# Changing an antibody's interface with Pam3 plug gp18

The starting design was an antibody Fv modelled against a cyanophage baseplate Pam3 plug gp18 domain-containing protein from Acetobacter.

Target sequence: MSTSSSSSGGTADLVMIPLASTAAQMLRVTLSGQSIQIAVRQRSTGLYADFWLANTRLLSGVLCQDRTWLVRDEAIGLPGDFTFADTQGTQDPTYDGLGSRYLLLYRAGWT

Starting design: VH: QVQLVQSGAEVKKPGASVKVSCKASGYNFTDSLIHWVRQAPGQGLEWMGYIIPFNGSAKYHQNFKDRVTMTRDTSISTAYMELSRLRSDDTAVYYCARNDSESPNLFTFAYWGQGTTVTVSS VL: DIVMSQSPSSLSASVGDRVTITCKSSQSLKYKPKNANFLAWYQQKPGKSPKLLIYWASKLVSGVPDRFSGSGSGTDFTLTISSLQPEDFATYYCQQNYGGITFGQGTKLEIK

In silico complex, binder last:
């Protein structure tokens, strides 16, 4: 997966990160020119995410909530932030809607 | 420079189908949704649905779900909308549109194709 | 579907006038966790595709002149053009994206 066109942009560009509708998954994507690993796991209390930069775990166990930024802090070391968006309402994501109803978005940079 | 370029005008008879194409450039095609919106002559805008180019999943407005099919071919960065069992009141300009980059809700349309006029007449 | 009603349906005005266009939704568009209203405004000139002006009720899209502004919350929203220019004569649409996507019926702004 490639990043959005960086020649025009930077911090306002959103990138859609493809997810499968499964209870647990891990993927590696290139975002802002850097290798990012993302794990997403369904638990009884909600959907949770972990993030790595170049095989270094930087953030773990973040509760995924609708239109709520997951990283929130530039000091964590990721090159941007992530959020879910419910395409059919305002509910927090669950595994069975990943990739269709619940979409994971990346925004490069920090504002 | 995001661009959406649509196929040319179509004239169809009632009962036929039409398939409109929308070729995207200036961005990674799988990074955004492609929406379809139509506008009958002298009328307002009517949202028809969207496709997720990454996996081909689509969501259709209830008014069209029995007659519309949205597809894409990622190898040529092109989305398609096919409307079947055409009626005279399907005469409209059909637009493809892409969500903006500034909002995380995917449902505001910053980029639009030039429109494709579909005329349904006997 | 959330119904969007625009007022007026058409409006005549002169260059330099202040113009307001209203949009009402059949239910609240306020997304309370972010204190945001999921409403957008578009401009459309004859024979052209719509152009996004405003998202989240009041956020001006980059490159749109600052004579355009949006306000309102919940069910009642207003687009204001503070001093009309010749290029502003067009049809304006509001659009909700809180539950599905629906557009208002449009407001045609004509030169007096």
């Amino acid at each position: 997966m490639s990043t959005s066109s960086s020649s025009s942009g930077g911090t306002a560009d959103l990138v859609m990160i493809p997810l499968a509708s499964t209870a647990a998954q891990m993927l590696r994507v290139t975002l802002s020119g850097q290798s990012i690993q993302i794990a997403v796991r369904q638990r009884s209390t909600g959907l949770y995410a972990d993030f790595w930069l170049a095989n270094t775990r930087l953030l773990s166990g973040v509760l995924c909530q609708d239109r709520t930024w997951l990283v929130r802090d530039e000091a964590i070391g990721l090159p941007g932030d992530f959020t879910f968006a419910d395409t059919q309402g305002t509910q927090d994501p669950t595994y069975d809607g990943l990739g269709s109803r619940y979409l994971l978005l990346y925004r490069a940079g920090w504002t | 420079q995001v661009q959406l370029v649509q196929s040319g005008a179509e004239v169809k008879k009632p009962g036929a189908s039409v398939k409109v194409s929308c070729k995207a450039s200036g961005y990674n095609f799988t990074d955004s949704l492609i929406h379809w919106v139509r506008q009958a002559p002298g009328q307002g805008l009517e949202w028809m649905g969207y496709i997720i180019p990454f996996n081909g999943s689509a969501k259709y407005h209830q008014n069209f779900k029995d007659r519309v099919t949205m597809t894409r071919d990622t190898s040529i960065s092109t989305a398609y909308m096919e409307l079947s069992r055409l009626r005279s009141d399907d005469t409209a300009v059909y637009y493809c549109a892409r969500n903006d980059s500034e909002s995380p809700n995917l449902f505001t349309f910053a980029y639009w194709g030039q429109g494709t006029t579909v005329t349904v007449s006997s | 579907d959330i119904v969007m009603s625009q007022s007026p349906s058409s409006l005549s005005a002169s260059v330099g006038d202040r113009v307001t266009i209203t949009c009402k939704s059949s239910q609240s568009l306020k997304y309370k966790p972010k204190n945001a209203n999921f409403l957008a405004w578009y401009q459309q000139k004859p024979g052209k595709s719509p152009k996004l002006l405003i998202y989240w009720a009041s956020k001006l899209v980059s490159g749109v002149p600052d004579r355009f502004s949006g306000s309102g919350s919940g069910t009642d929203f207003t687009l204001t053009i503070s001093s009309l220019q010749p290029e502003d004569f067009a049809t304006y649409y509001c659009q909700q994206n809180y539950g599905g996507i629906t557009f208002g019926q449009g407001t045609k702004l004509e030169i007096k």

Binder residues are marked HC (heavy chain) or LC (light chain), and unmarked residues are the target's. Numbering runs sequentially along each chain and follows no antibody scheme.

The heavy chain lay across a largely hydrophobic surface that included target V15, P18, L103 and L105. The light chain met polar loops around target D66, R67 and T90. All structures and outcomes here were computed, not measured.

## HC S101Q

HC S101, in CDR-H3, rested against target D13. Glutamine here was predicted to hurt binding badly. The variant could not be placed reliably, perhaps because the longer side chain lacked room.

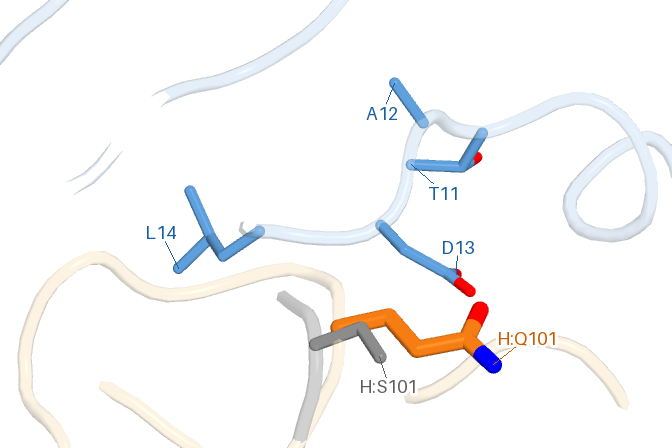
HC S101Q near target D13 and L14, with the old side chain gray, the new one orange and target residues blue. In every panel, a dashed line is a polar contact in that particular model; the text goes by what most predictions agree on, which may be fewer bonds.

## HC I52Q and LC F38W

HC I52 in CDR-H2 touched target S100 and L103, while LC F38 in CDR-L1 touched R67. With glutamine and tryptophan, the predicted interface became much weaker. No dependable pose emerged, and either lost hydrophobic contact or added bulk could have been responsible.

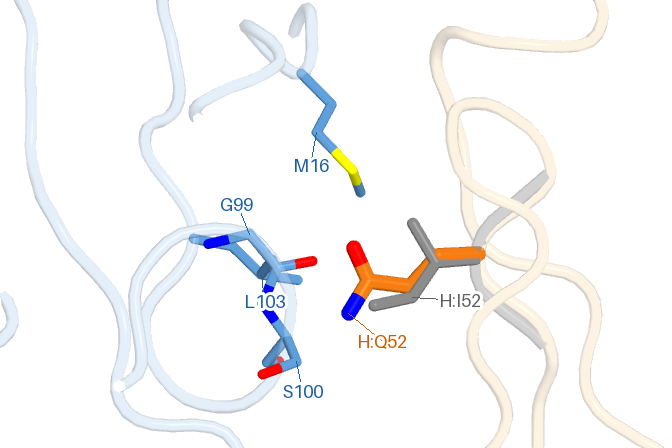
HC I52Q, overlaid on the earlier pose, near target S100 and L103.

## HC S103G and LC Y98W

HC S103 in CDR-H3 grazed target L14, and LC Y98 in CDR-L3 leaned on T90. Predicted binding fell sharply. The pose was uncertain, leaving a floppier loop and an oversized ring as possible causes.

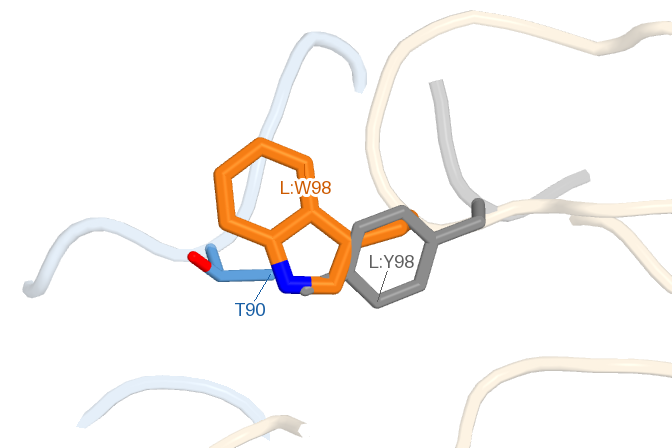
LC Y98W beside target T90.

## HC I52V

Valine trimmed one carbon from HC I52, which lay against target S100 and L103. The variant was a far weaker predicted binder than the working design. It found no clear placement, suggesting that this spot needed isoleucine's full reach.

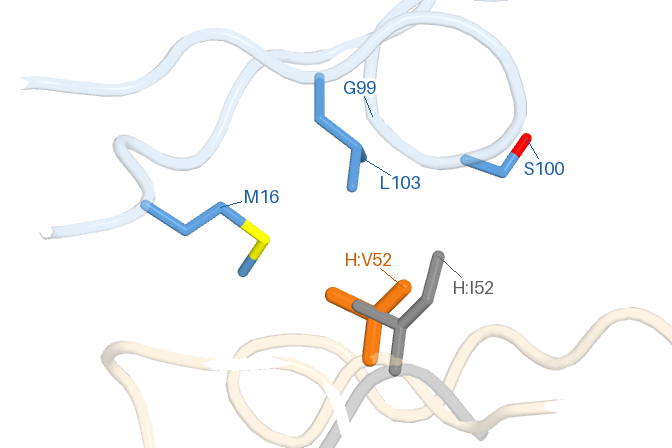
HC I52V near target M16, S100 and L103.

## HC P104I

HC P104, in CDR-H3, contacted target T83. The computed verdict on isoleucine was far better, and this became the working design. HC I104 kept T83 and added R67 and W69, while the HC N105 backbone gained a hydrogen bond to R67. The larger hydrophobic side chain probably filled space beside the tryptophan, and removing proline may have let the loop adjust.

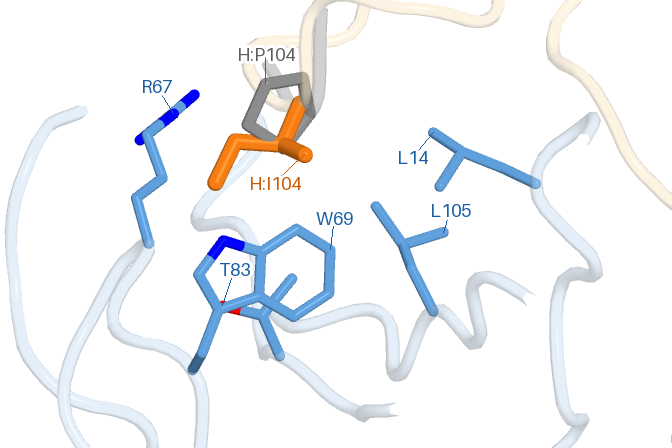
HC P104I among target R67, W69 and T83.

## HC N105D and LC V61E

HC N105 lay against target R67 and bonded to it through its backbone; LC V61 in CDR-L2 had no steady contact. The two acids greatly harmed modelled binding. Neither engaged the target consistently, and HC F54 lost contact with G99. A nearby arginine evidently did not guarantee a salt bridge.

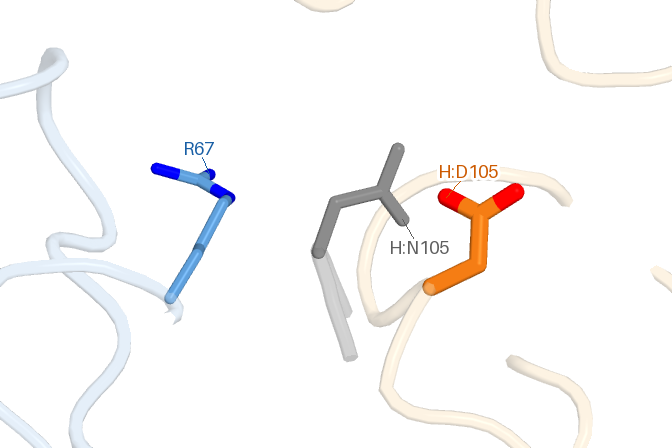
HC N105D beside target R67.

## HC F54L and HC S57V

In CDR-H2, HC F54 touched target M16, P18, G99 and L103, and HC S57 brushed S100. Under these changes the predicted interface grew stronger, and both were carried forward. HC L54 kept only M16 and P18, HC V57 still just brushed S100, and HC D31 gained contact with L14. Leucine may have fitted the hydrophobic patch more comfortably, but neither change was tested alone.

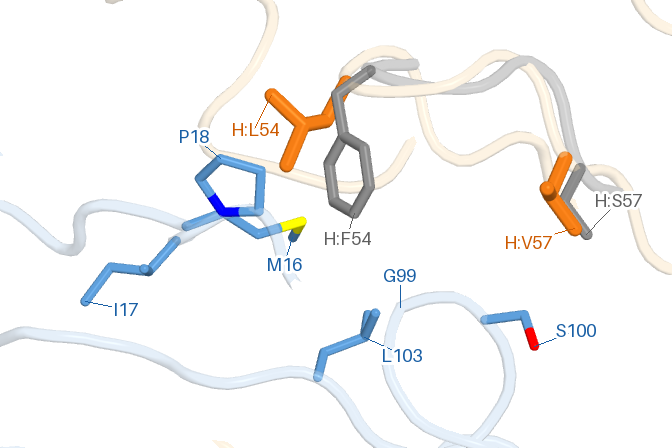
HC F54L and HC S57V near target M16, P18 and S100.

## HC I52H, HC L54Y, HC S101F and LC S62H

HC I52 met target S100 and L103, HC L54 met M16 and P18, HC S101 touched L14, and LC S62 skimmed S7. With rings at all four positions, expected binding dropped steeply. No trustworthy pose remained, possibly because of crowding.

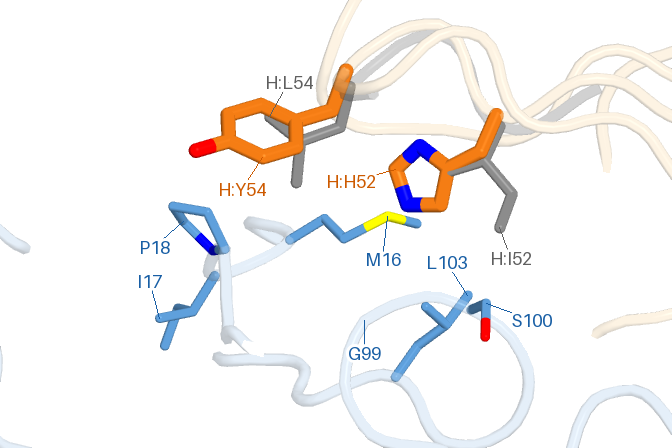
HC I52H and HC L54Y, overlaid on the earlier pose, near target M16, P18 and L103.

## HC D31T, HC L33I, HC N105H and HC L106V

In CDR-H1, HC D31 touched target L14 and V15 and hydrogen-bonded to the M16 backbone, while HC L33 grazed M16 and L103. HC N105 engaged R67, and HC L106 rested on A85 and L105. This variant was predicted to bind far more weakly than the working design. Its placement was unresolved, and no single change could be blamed.

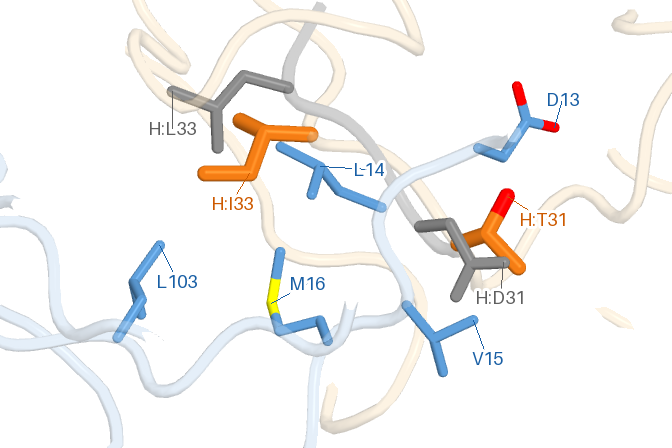
HC D31T and HC L33I near target L14, V15 and M16.

## HC K59E and HC A110S

HC K59 in CDR-H2 lay against target Q88; HC A110 in CDR-H3 had no stable contact. The prediction came out worse. HC E59 hydrogen-bonded to Q88 and HC S110 stayed off the target, so the contacts did not explain the decline.

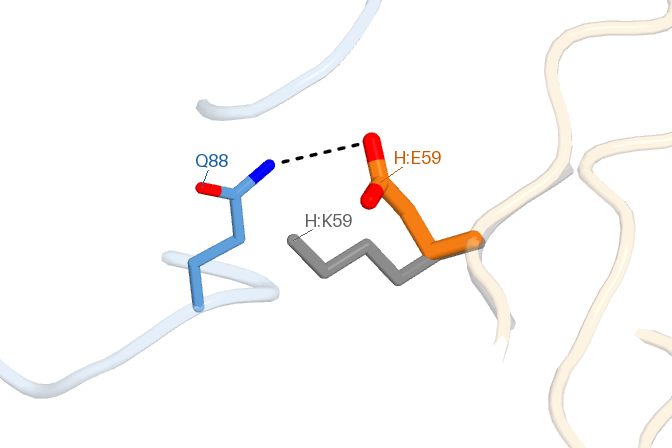
HC K59E beside target Q88.

## LC Y31N

LC Y31 in CDR-L1 hydrogen-bonded to target D66 and its backbone, and nestled against D66, R67 and T90. Asparagine severely hurt predicted binding. The pose shifted, and LC N31 reached only T90, with which it formed a hydrogen bond. It was probably too short to span these loops as tyrosine had.

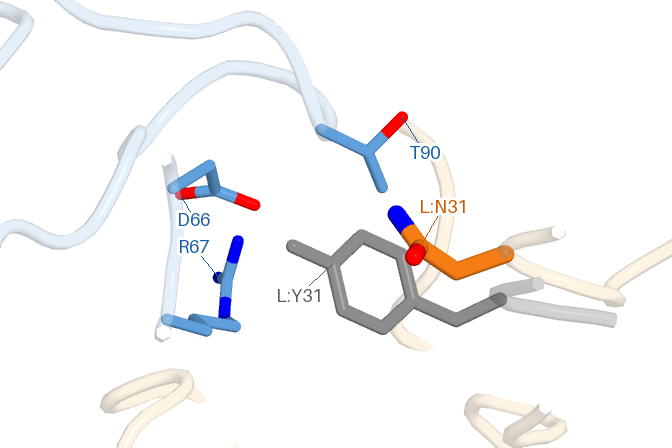
LC Y31N near target D66, R67 and T90.

## HC N105D and LC Y31S

HC N105 engaged target R67, and LC Y31 bridged D66, R67 and T90. With both replaced, the modelled interface became much weaker. In a shifted pose, HC D105 formed a salt bridge with R67, HC Y50 settled against T87 and LC F38 reached T90, but LC S31 only skimmed T90. Losing the tyrosine likely outweighed those gains.

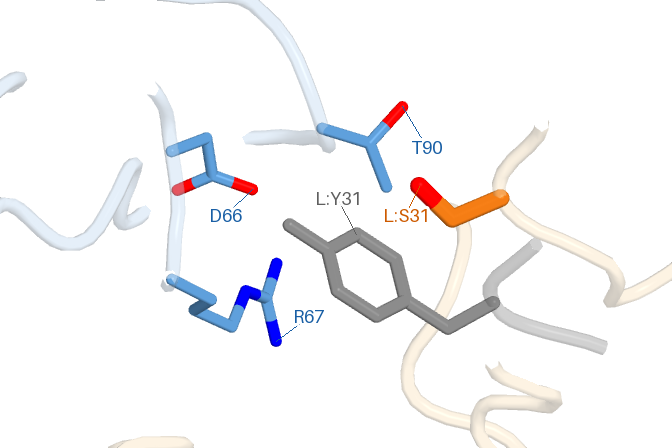
LC Y31S near target D66, R67 and T90.

## HC L33D and LC K34V

HC L33 lightly touched target M16 and L103, and LC K34 in CDR-L1 hydrogen-bonded to the R67 backbone. Computed binding plunged, and the pose was unreliable. A charge beside hydrophobic residues was one plausible cause, though the changes were not separated.

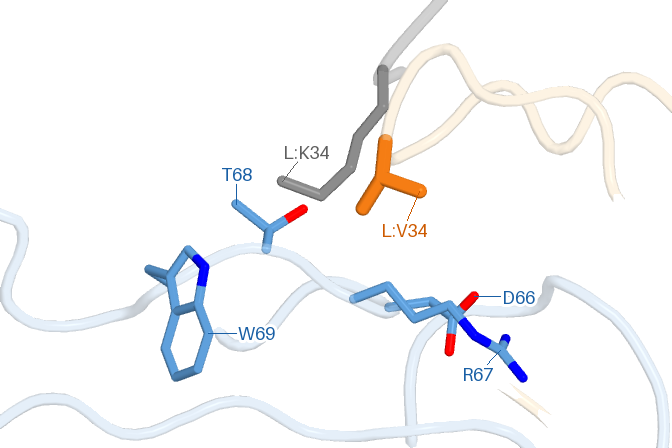
LC K34V, overlaid on the earlier pose, near target R67 and T68.

## HC E102S, HC I104L, HC N105D and LC V61D

HC E102 grazed target S7 and R107, HC I104 touched L14, R67 and W69, HC N105 engaged R67, and LC V61 had no regular partner. The result was a weaker predicted binder than the working design.

The pose moved, with HC L104 contacting R67, W69 and T83 and bonding to R67 through its backbone. HC S102 brushed T11 and A12, and neither aspartate held a contact. HC V57 and HC S101 gained interactions, but HC I52 lost target L103 and HC L106 lost target L105. Those hydrophobic losses may have mattered more.

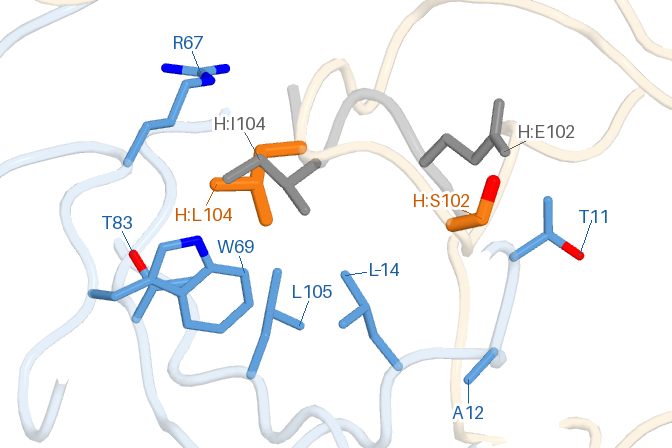
HC I104L and HC E102S near target T11, A12, R67 and W69.

## HC D31L and HC E102D

HC D31 lay along target L14 and V15 and bonded to the M16 backbone; HC E102 just reached S7 and R107. The computed call was far worse, with no credible placement. Leucine's side chain could not have kept that hydrogen bond, which may have contributed.

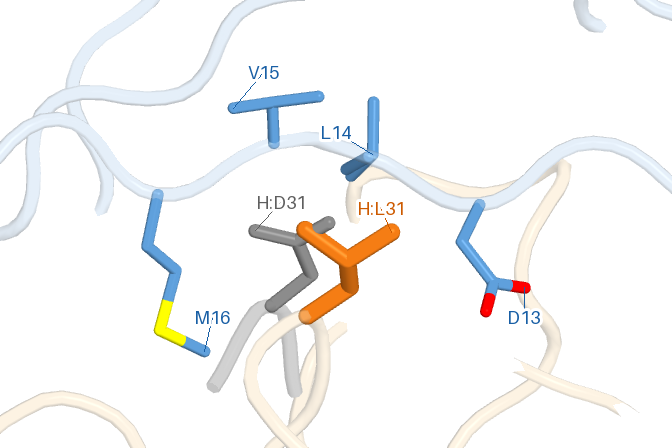
HC D31L beside target L14, V15 and M16.

## HC D31N, LC P33R, LC G100L and LC I101V

HC D31 contacted target L14, V15 and M16, whereas LC P33 in CDR-L1 and LC G100 and LC I101 in CDR-L3 had no steady partners. Together the changes helped predicted binding, and all four entered the working design.

HC N31 preserved the aspartate's contacts. LC R33 touched Q65 and formed a salt bridge with D92, LC L100 met Q88, and LC V101 remained unengaged. As the pose shifted, the HC I104 backbone bonded to R67, LC K32 bonded to the T90 backbone, and LC F38 reached T90. Meanwhile, HC K59 left Q88, and HC I104 and HC N105 lost their packing against R67. The light chain's longer reach plausibly helped, but no change was isolated.

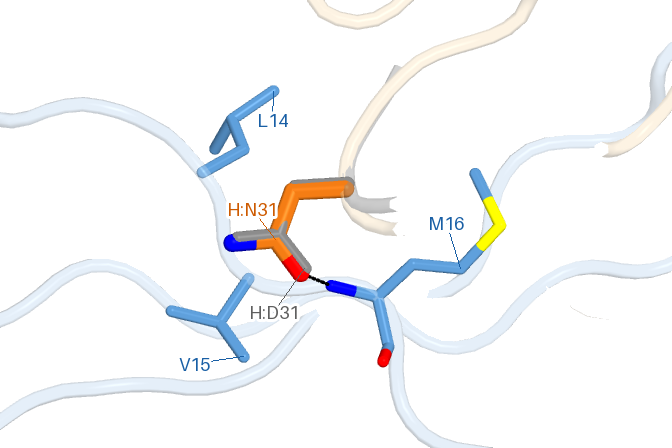
HC D31N beside target L14, V15 and M16.

## LC K34H

LC K34 no longer had a consistent target contact in the working design. With histidine, the predicted interface was neither stronger nor weaker, and the change was not kept. LC H34 bonded to the R67 backbone, LC R33 bonded to the D66 backbone, and HC I104 regained packing with R67 and T83, while LC F38 lost T90. The added contacts apparently brought little net benefit.

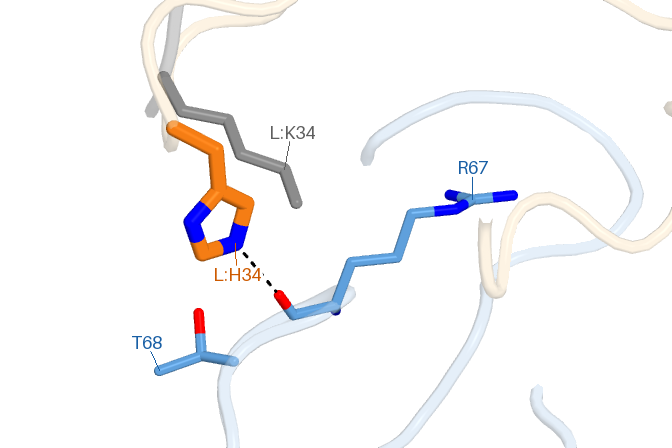
LC K34H near target R67 and T68.

## What this target wants from a binder

The best design carried HC D31N, HC F54L, HC S57V, HC P104I, LC P33R, LC G100L and LC I101V. It had a confidently modelled interface and was predicted to bind far better than the start.

Final design: VH: QVQLVQSGAEVKKPGASVKVSCKASGYNFTNSLIHWVRQAPGQGLEWMGYIIPLNGVAKYHQNFKDRVTMTRDTSISTAYMELSRLRSDDTAVYYCARNDSESINLFTFAYWGQGTTVTVSS VL: DIVMSQSPSSLSASVGDRVTITCKSSQSLKYKRKNANFLAWYQQKPGKSPKLLIYWASKLVSGVPDRFSGSGSGTDFTLTISSLQPEDFATYYCQQNYGLVTFGQGTKLEIK

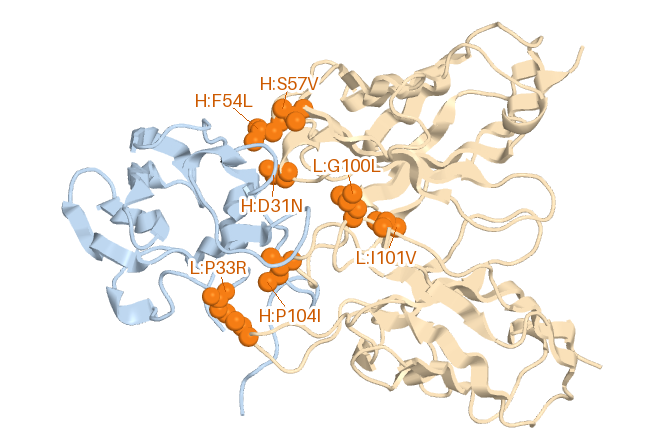
The whole final complex, with the target pale blue, the binder pale orange and side chains that differ from the start as orange spheres.

The predictions favored aliphatic heavy-chain side chains on the target's hydrophobic surface: HC I52 against L103, HC L54 against M16 and P18, HC I104 against W69, and HC L106 against L103 and L105. Single changes directly supported the two isoleucines. Around these, the best model kept hydrogen bonds from a small polar residue at HC 31 to the M16 backbone, from HC Y50 to T87, and from HC N55 to the G99 backbone.

On the polar loops, the predictions favored tyrosine at LC 31, spanning target D66, R67 and T90. Arginine at LC 33 near D92 and leucine at LC 100 near Q88 were favored only as part of a group.

The clearest things to avoid were shortening HC I52 or LC Y31 and lengthening HC S101. Variants with bulkier rings or newly introduced acids also fared worse, though always with several changes at once. A new hydrogen bond or salt bridge was no guarantee of better predicted binding.